Interviewer: The target is Restriction endonuclease type IV Mrr domain-containing protein, with this sequence: MVNSRNKGAAFERFIVNKINNYFSSNNIDKRVKRNLDQYQEKGQADIYLDNFAIECKRYKAGSNMPRNNWWTQTLESAGDKYIPILIWKYDRQKIQCIVPAWLVSDVPRSNKITMMCPLTDLCENMDEILQKAHGC

The starting minibinder is: RKKFRLYIEIDGGGEEISFMADVEFEEPDGDNGKISPDDEELVIDVFVKAIRQAKRNGLYEEVEELKAFLGSMFPDSERVKAVIASQ

Predicted starting complex, target first:
Amino acid sequence: MVNSRNKGAAFERFIVNKINNYFSSNNIDKRVKRNLDQYQEKGQADIYLDNFAIECKRYKAGSNMPRNNWWTQTLESAGDKYIPILIWKYDRQKIQCIVPAWLVSDVPRSNKITMMCPLTDLCENMDEILQKAHGC
Amino acid sequence: RKKFRLYIEIDGGGEEISFMADVEFEEPDGDNGKISPDDEELVIDVFVKAIRQAKRNGLYEEVEELKAFLGSMFPDSERVKAVIASQ
């Protein structure tokens, strides 16, 4: 219980650092930071990037699947204003993401149909994903 | 040559019910690819299960969204046409 909160904050910092390192390495003039208001106000995402709201989950043990209600929580945090992204890590597993399928494939725009992929694959396509996010 | 896992959640009245399939995308020029033909039946199966669950739970807007999405992915599939036409 206490370890889960500490792991959660450390994971959020790791994700922020990974995103910012990607931006720096690719000469992208963007920077993200943890949303500290998440501890004061309910319904907020852990990280905001442009029009994305990113929810992070860090747990010790799990299957190769996200837990029930994680995507619904991510949708609630994103609301109507943001595009939802869920990122999670179980011990000794790759960091995984769920994103709306329309961000990574040529399919209709819906946040209820999603694709799961490793974080590294998402980062390799970051420019295209950011471009699609503006093409509403 | 990218691999993704299709993931769909249906509201179960307090707990979500999840449906998934592992899929590969073909490597097209310029854009994210389309789902590999080898995975078509697996994807249709996942959507059929999700649609059935949404109908069971009275989530008819979600049924229509799932049907429209599936039809966009496989517009020439006779199986998909039948699924879309079903009540």
């Amino acid at each position: 219980m206490v370890n889960s909160r500490n792991k959660g904050a450390a994971f959020e910092r790791f994700i922020v650092n990974k995103i910012n390192n990607y931006f720096s390495s690719n000469n992208i003039d963007k920077r993200v930071k943890r949303n500290l208001d998440q501890y004061q106000e309910k319904g907020q995402a852990d990280i905001y990037l442009d029009n994305f709201a990113i929810e992070c989950k860090r747990y010790k043990a799990g299957s190769n699947m996200p837990r029930n209600n994680w995507w619904t929580q991510t949708l609630e945090s994103a609301g109507d204003k943001y595009i939802p992204i869920l990122i999670w890590k179980y011990d000794r597993q790759k960091i995984q993401c769920i994103v709306p399928a329309w961000l990574v494939s040529d399919v209709p725009r819906s946040n209820k149909i999603t694709m799961m992929c490793p974080l590294t694959d998402l980062c390799e396509n970051m420019d295209e994903i950011l471009q699609k996010a503006h093409g509403c | 040559r990218k691999k993704f896992r299709l993931y769909i959640e249906i509201d179960g009245g307090g707990e979500e019910i999840s449906f998934m399939a592992d899929v590969e995308f073909e490597e097209p020029d310029g854009d994210n690819g389309k789902i590999s033909p080898d995975d078509e039946e697996l994807v249709i199966d996942v959507f059929v299960k999700a649609i059935r669950q949404a109908k069971r739970n009275g989530l008819y807007e979600e049924v229509e969204e799932l049907k429209a999405f599936l039809g966009s992915m496989f517009p020439d599939s006779e199986r998909v046409k039948a699924v879309i036409a079903s009540q």

Designer: All structures and outcomes here come from computational prediction, and none is confirmed by experiment.

Interviewer: What does F4→Q do in the binder's first strand?

Designer: It scores below the starting design. F4 rests against the target's V104, M115 and C117, whereas with glutamine the complex has no reliable predicted arrangement. A flexible amide probably suits that hydrophobic patch less than a ring does.

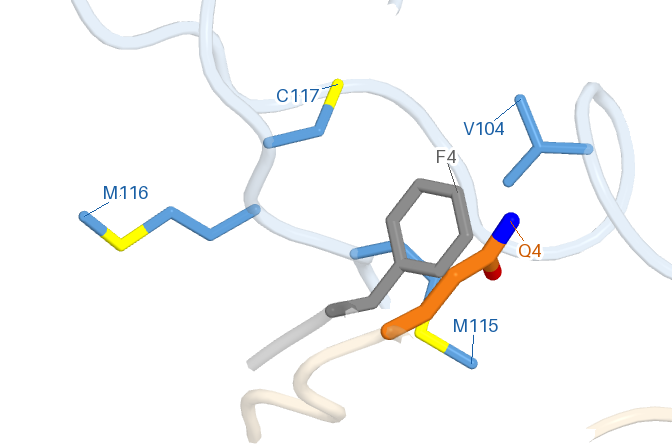
F4→Q beside target V104, M115, M116 and C117, with the old side chain gray, the new one orange and target residues blue. Here and below, any dashes link polar atoms that lie close in one sampled model; the text follows the consensus of the predictions, so the two can differ.

Interviewer: What about Y7→F in that strand, with G33→E in a loop?

Designer: The pair scores level with the start and is not kept. F7 retains tyrosine's contacts with target M65, P66 and I98 and its backbone bonds to T114, but loses M116. E33 forms a backbone hydrogen bond with target D106 while approaching the like-charged E128, and binder N32 loosens from V104 and S105. Gains and losses may cancel.

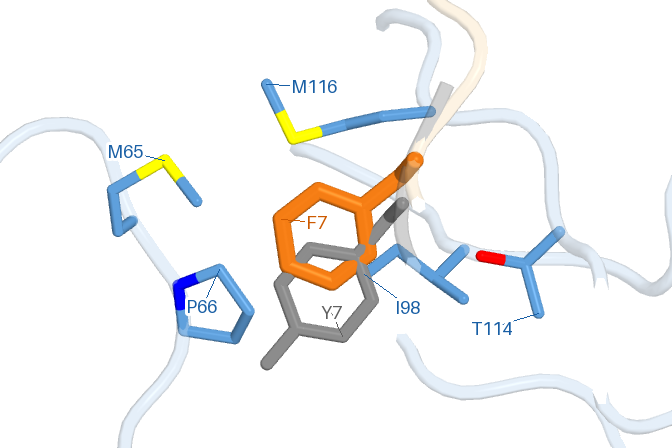
Y7→F with target M65, P66, I98, T114 and M116.

Interviewer: And E16→I in the second strand, with F69→K in the second helix?

Designer: This variant falls below the start. Originally E16 hydrogen-bonds to target T72, and F69 covers V107, P108 and I113. Afterward the binder's placement is uncertain. Lysine seems ill suited to that nonpolar surface, but either substitution could be responsible.

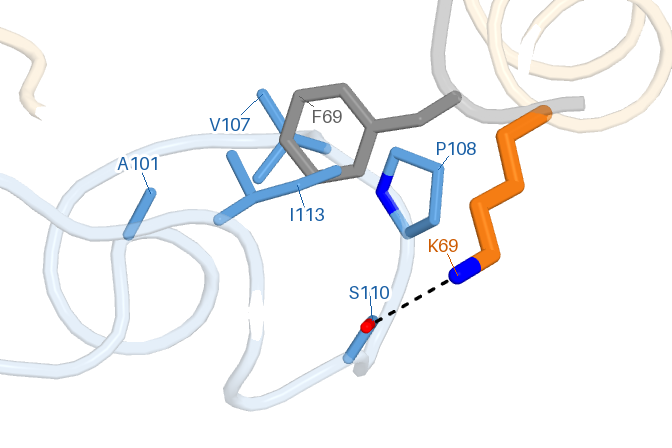
F69→K with target A101, V107, P108, S110 and I113.

Interviewer: How does F4→Y fare?

Designer: It scores above the start and becomes the best design so far. The ring still meets target V104, M115 and C117, and the hydroxyl adds a hydrogen bond to N125. Tyrosine appears to serve both the hydrophobic patch and its polar rim.

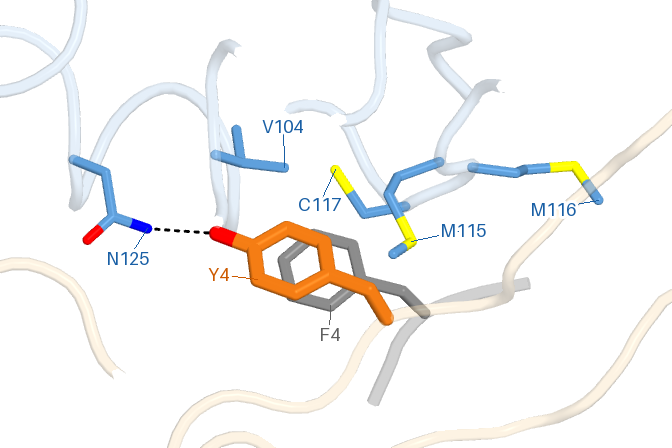
F4→Y with target V104, M115, M116, C117 and N125.

Interviewer: What comes of K2→N near the binder's N-terminus, plus S18→M in the second strand?

Designer: Together they score below the best design so far. K2 offers a hydrogen bond to target N125 and a salt bridge to E128, while S18 has no consistent partner. The variant cannot be placed dependably. Losing the positive charge may matter, though methionine's role cannot be separated out.

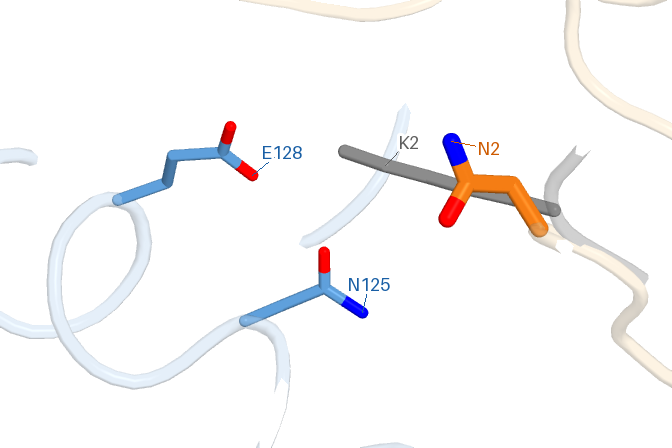
K2→N with target N125 and E128.

Interviewer: And L6→V in the first strand, combined with E16→K?

Designer: That combination lands below the best design so far. L6 lies against target M115, and E16 only grazes N68, N69 and T72. Valine's shorter reach or the charge reversal could hurt, but the predicted complex is too uncertain to say.

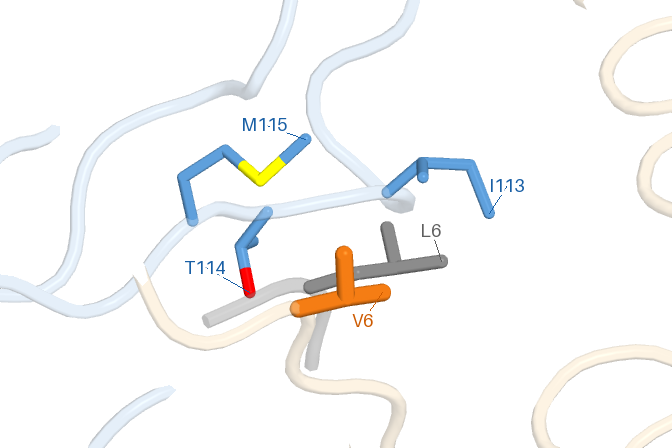
L6→V with target I113, T114 and M115.

Interviewer: What happens with E62→D in the second helix?

Designer: The variant scores above the best design so far and is carried forward. E62 only brushes target K112 at this stage, whereas D62 forms a salt bridge with it. Binder E65 also gains a hydrogen bond to S110. The shorter acid seems to position its charge better.

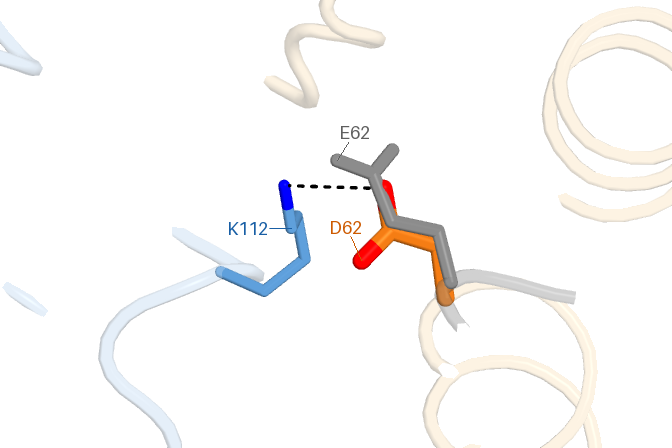
E62→D with target K112.

Interviewer: And F69→D, farther along that helix?

Designer: It scores far below the best design so far. Phenylalanine spans target V107, P108, S110 and I113, and with aspartate no convincing complex emerges. Burying a small charged group against this mostly nonpolar surface is probably costly.

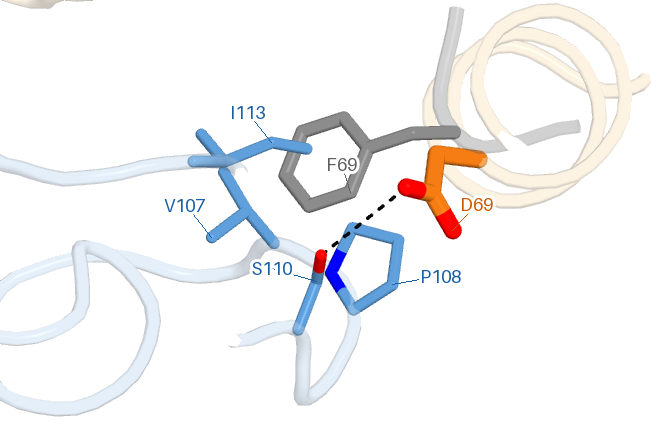
F69→D with target V107, P108, S110 and I113.

Interviewer: How does Y7→R turn out?

Designer: It comes in above the best design so far and replaces it. Arginine keeps the contact with target I98 and the backbone pairing with T114, but gives up tyrosine's contacts with M65, P66 and M116. Binder L6 newly reaches I113. These changes don't clearly explain the gain, though the ring appears dispensable.

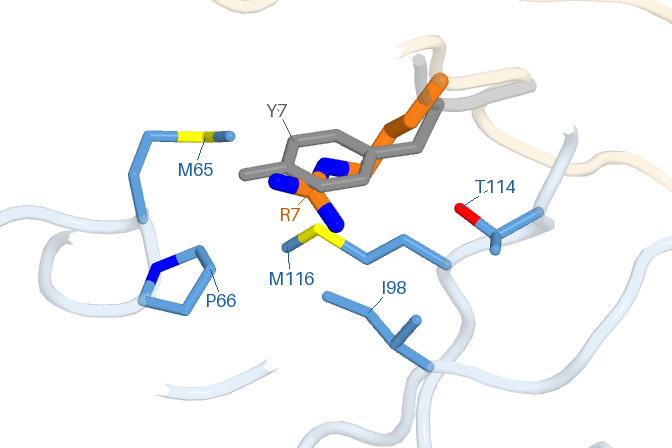
Y7→R with target M65, P66, I98, T114 and M116.

Interviewer: What about S72→I in the second helix?

Designer: It scores about even with the best design so far, so serine stays. Both residues touch target P108, and the extra hydrophobic bulk finds no new partner.

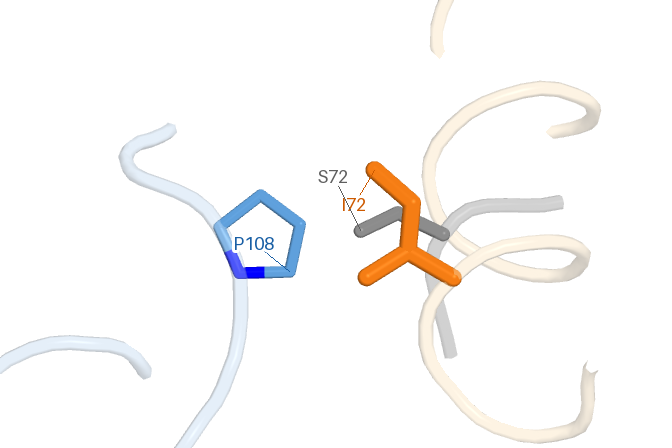
S72→I with target P108.

Interviewer: What does Y4→R do?

Designer: The score drops far below the best design so far. Arginine still touches target M115 and hydrogen-bonds to the V104 backbone, but loses the ring's packing against V104 and C117. Binder E9 gains a backbone bond to K112, while binder I8, M20 and M25's predecessor F25 lose contact with I113, M65 and S105, respectively. As with glutamine, the result suggests that this site needs an aromatic ring.

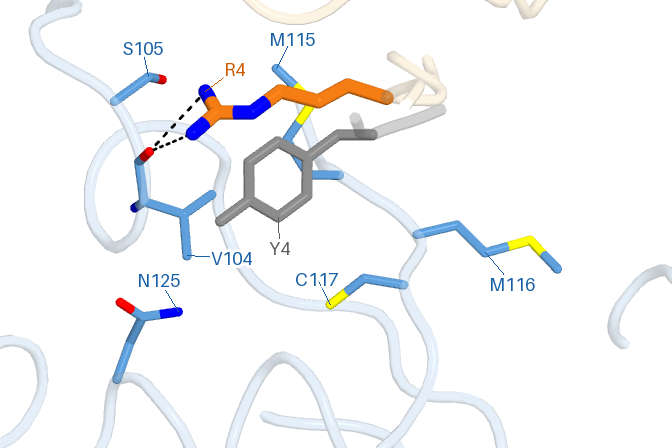
Y4→R with target V104, S105, M115, M116, C117 and N125.

Interviewer: And its neighbor, R5→D?

Designer: That scores below the best design so far. Both residues touch target M116 and pair with its backbone, and binder K2 and N32 even gain contacts with N125 and L103. The contacts don't explain the decline, although aspartate generally favors strands less than arginine does.

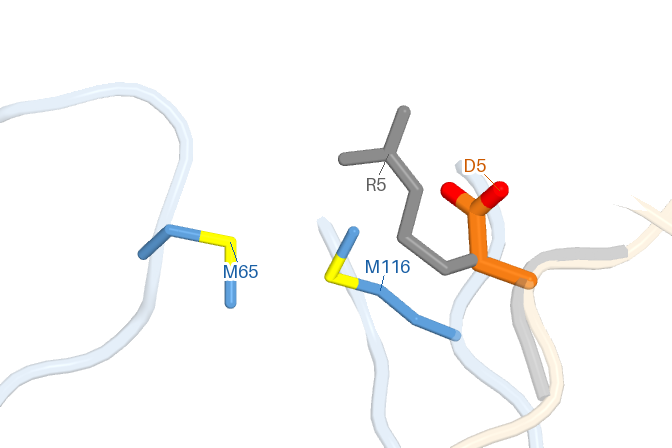
R5→D with target M65 and M116.

Interviewer: How does F69→M do?

Designer: Methionine scores below the best design so far. It keeps target P108, S110 and I113 but misses V107. Binder L66 loses I113 and S72 loses P108, while K34 and M73 pick up D106 and P108. A flexible chain may fill this surface less fully than a ring.

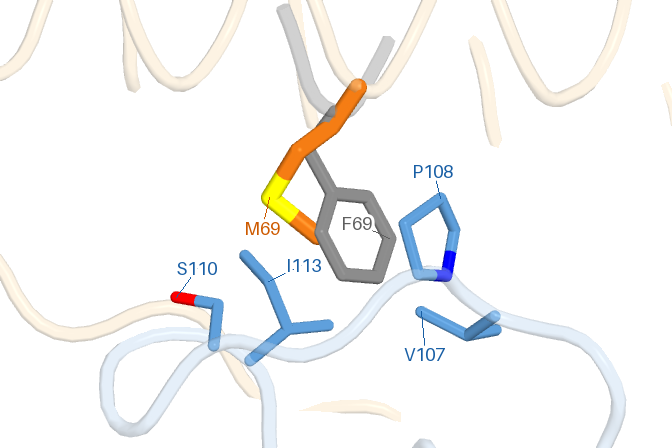
F69→M with target V107, P108, S110 and I113.

Interviewer: What about E15→K, in a binder loop?

Designer: The score is essentially unchanged, and glutamate stays. Its hydrogen bond to target N68 gives way to a glancing contact from lysine, suggesting that the bond contributes little.

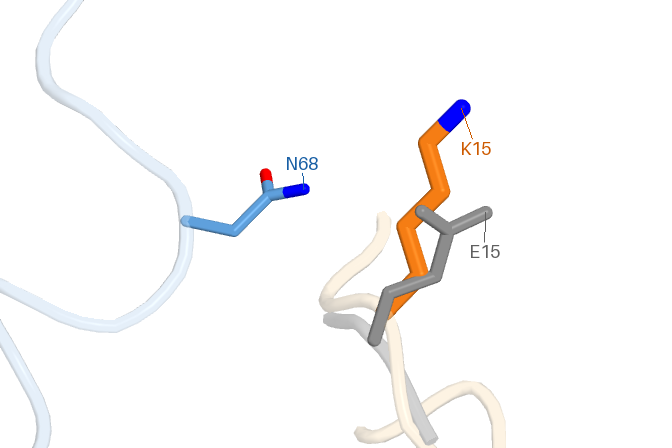
E15→K with target N68.

Interviewer: And F25→M in a loop, together with S72→A?

Designer: This pair scores above the best design so far, and both are kept. M25 holds phenylalanine's contact with target S105 but drops M115, while A72 touches P108 as serine does. Alanine generally favors helices, but the contacts offer no clear explanation, and neither substitution can take the credit alone.

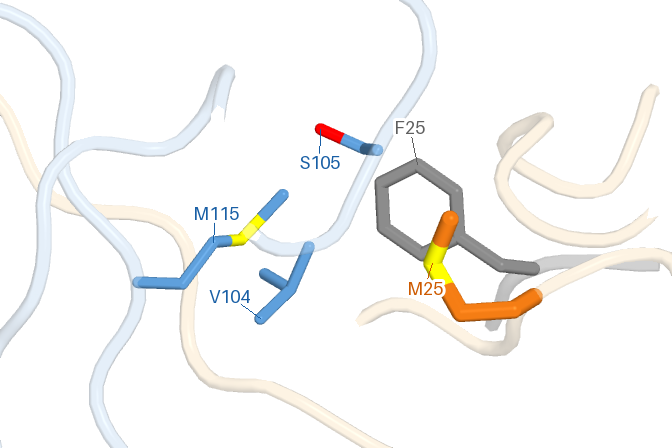
F25→M with target V104, S105 and M115.

Interviewer: What does F69→M do in this new background?

Designer: Here it scores level with the best design so far, and F69 stays. Methionine again loses target V107 while keeping P108, S110 and I113. Binder K34 and M73 gain the same contacts as before, while R7, L66 and A72 lose M116, I113 and P108. Its cost seems to depend on the surrounding sequence, for reasons the contacts leave unclear.

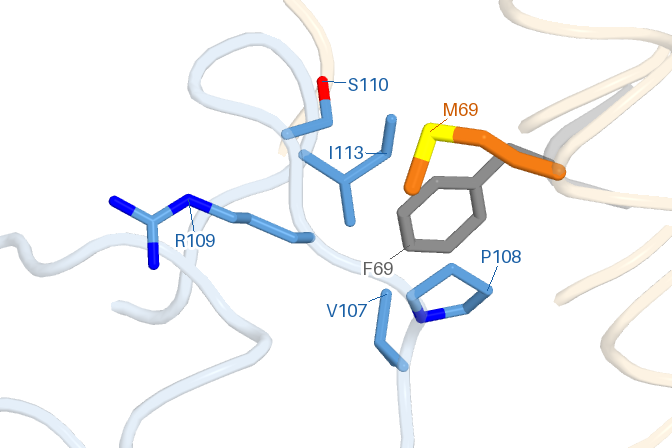
F69→M with target V107, P108, R109, S110 and I113.

Interviewer: And L66→P in the second helix?

Designer: Proline scores far below the best design so far. L66 sits against target I113, whereas P66 has no lasting contact. Binder R7, I8 and D62 also lose packing, despite new contacts from K2 to D121 and from E9 and E65 to K112. Proline lacks a backbone amide hydrogen, so it probably distorts the helix as well as removing leucine's contact.

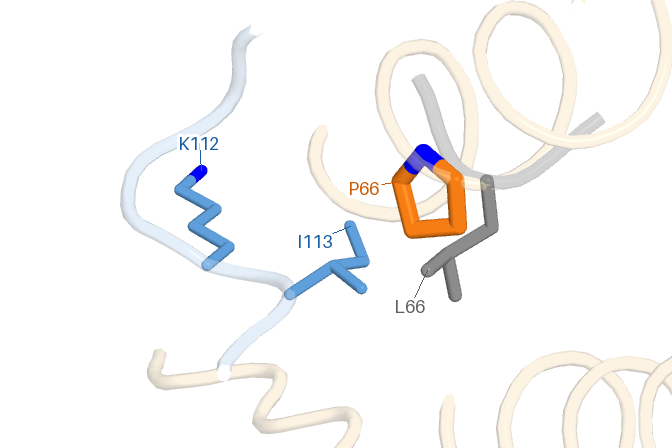
L66→P with target K112 and I113.

Interviewer: Which design is best overall?

Designer: The one carrying F4→Y, Y7→R, F25→M, E62→D and S72→A. It scores far above the start, with a confidently predicted interface: RKKYRLRIEIDGGGEEISFMADVEMEEPDGDNGKISPDDEELVIDVFVKAIRQAKRNGLYEDVEELKAFLGAMFPDSERVKAVIASQ

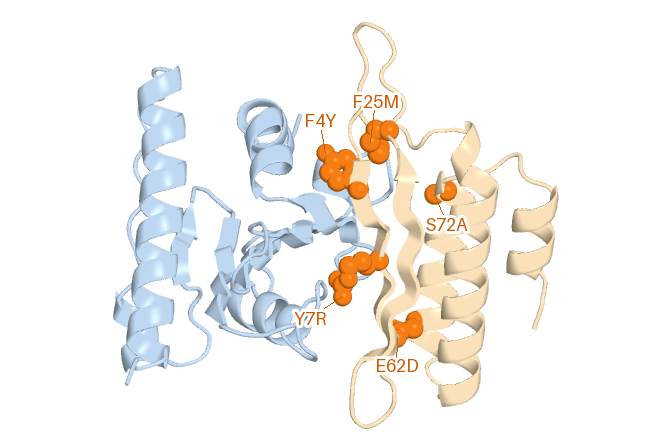
The final complex, with the target pale blue, the binder pale orange and side chains that differ from the start as orange spheres.

Interviewer: What does this target want from a binder?

Designer: The predictions favor a strand that pairs with the backbone of target T114 and M116, here through binder R7 and R5. Binder position 4 does best with an aromatic ring against V104, M115 and C117, especially tyrosine, which also reaches N125.

They also favor hydrophobic cover for target V107, P108 and I113, supplied by binder L66, F69 and M73, with L6, I8 and F47 joining around I113. Phenylalanine is the most dependable choice at 69, and a short acid at 62 suits target K112. Binder positions 15 and 72 appear more tolerant.

The predictions argue against glutamine or arginine at binder position 4, aspartate at 5, a charge at 69 and proline at 66.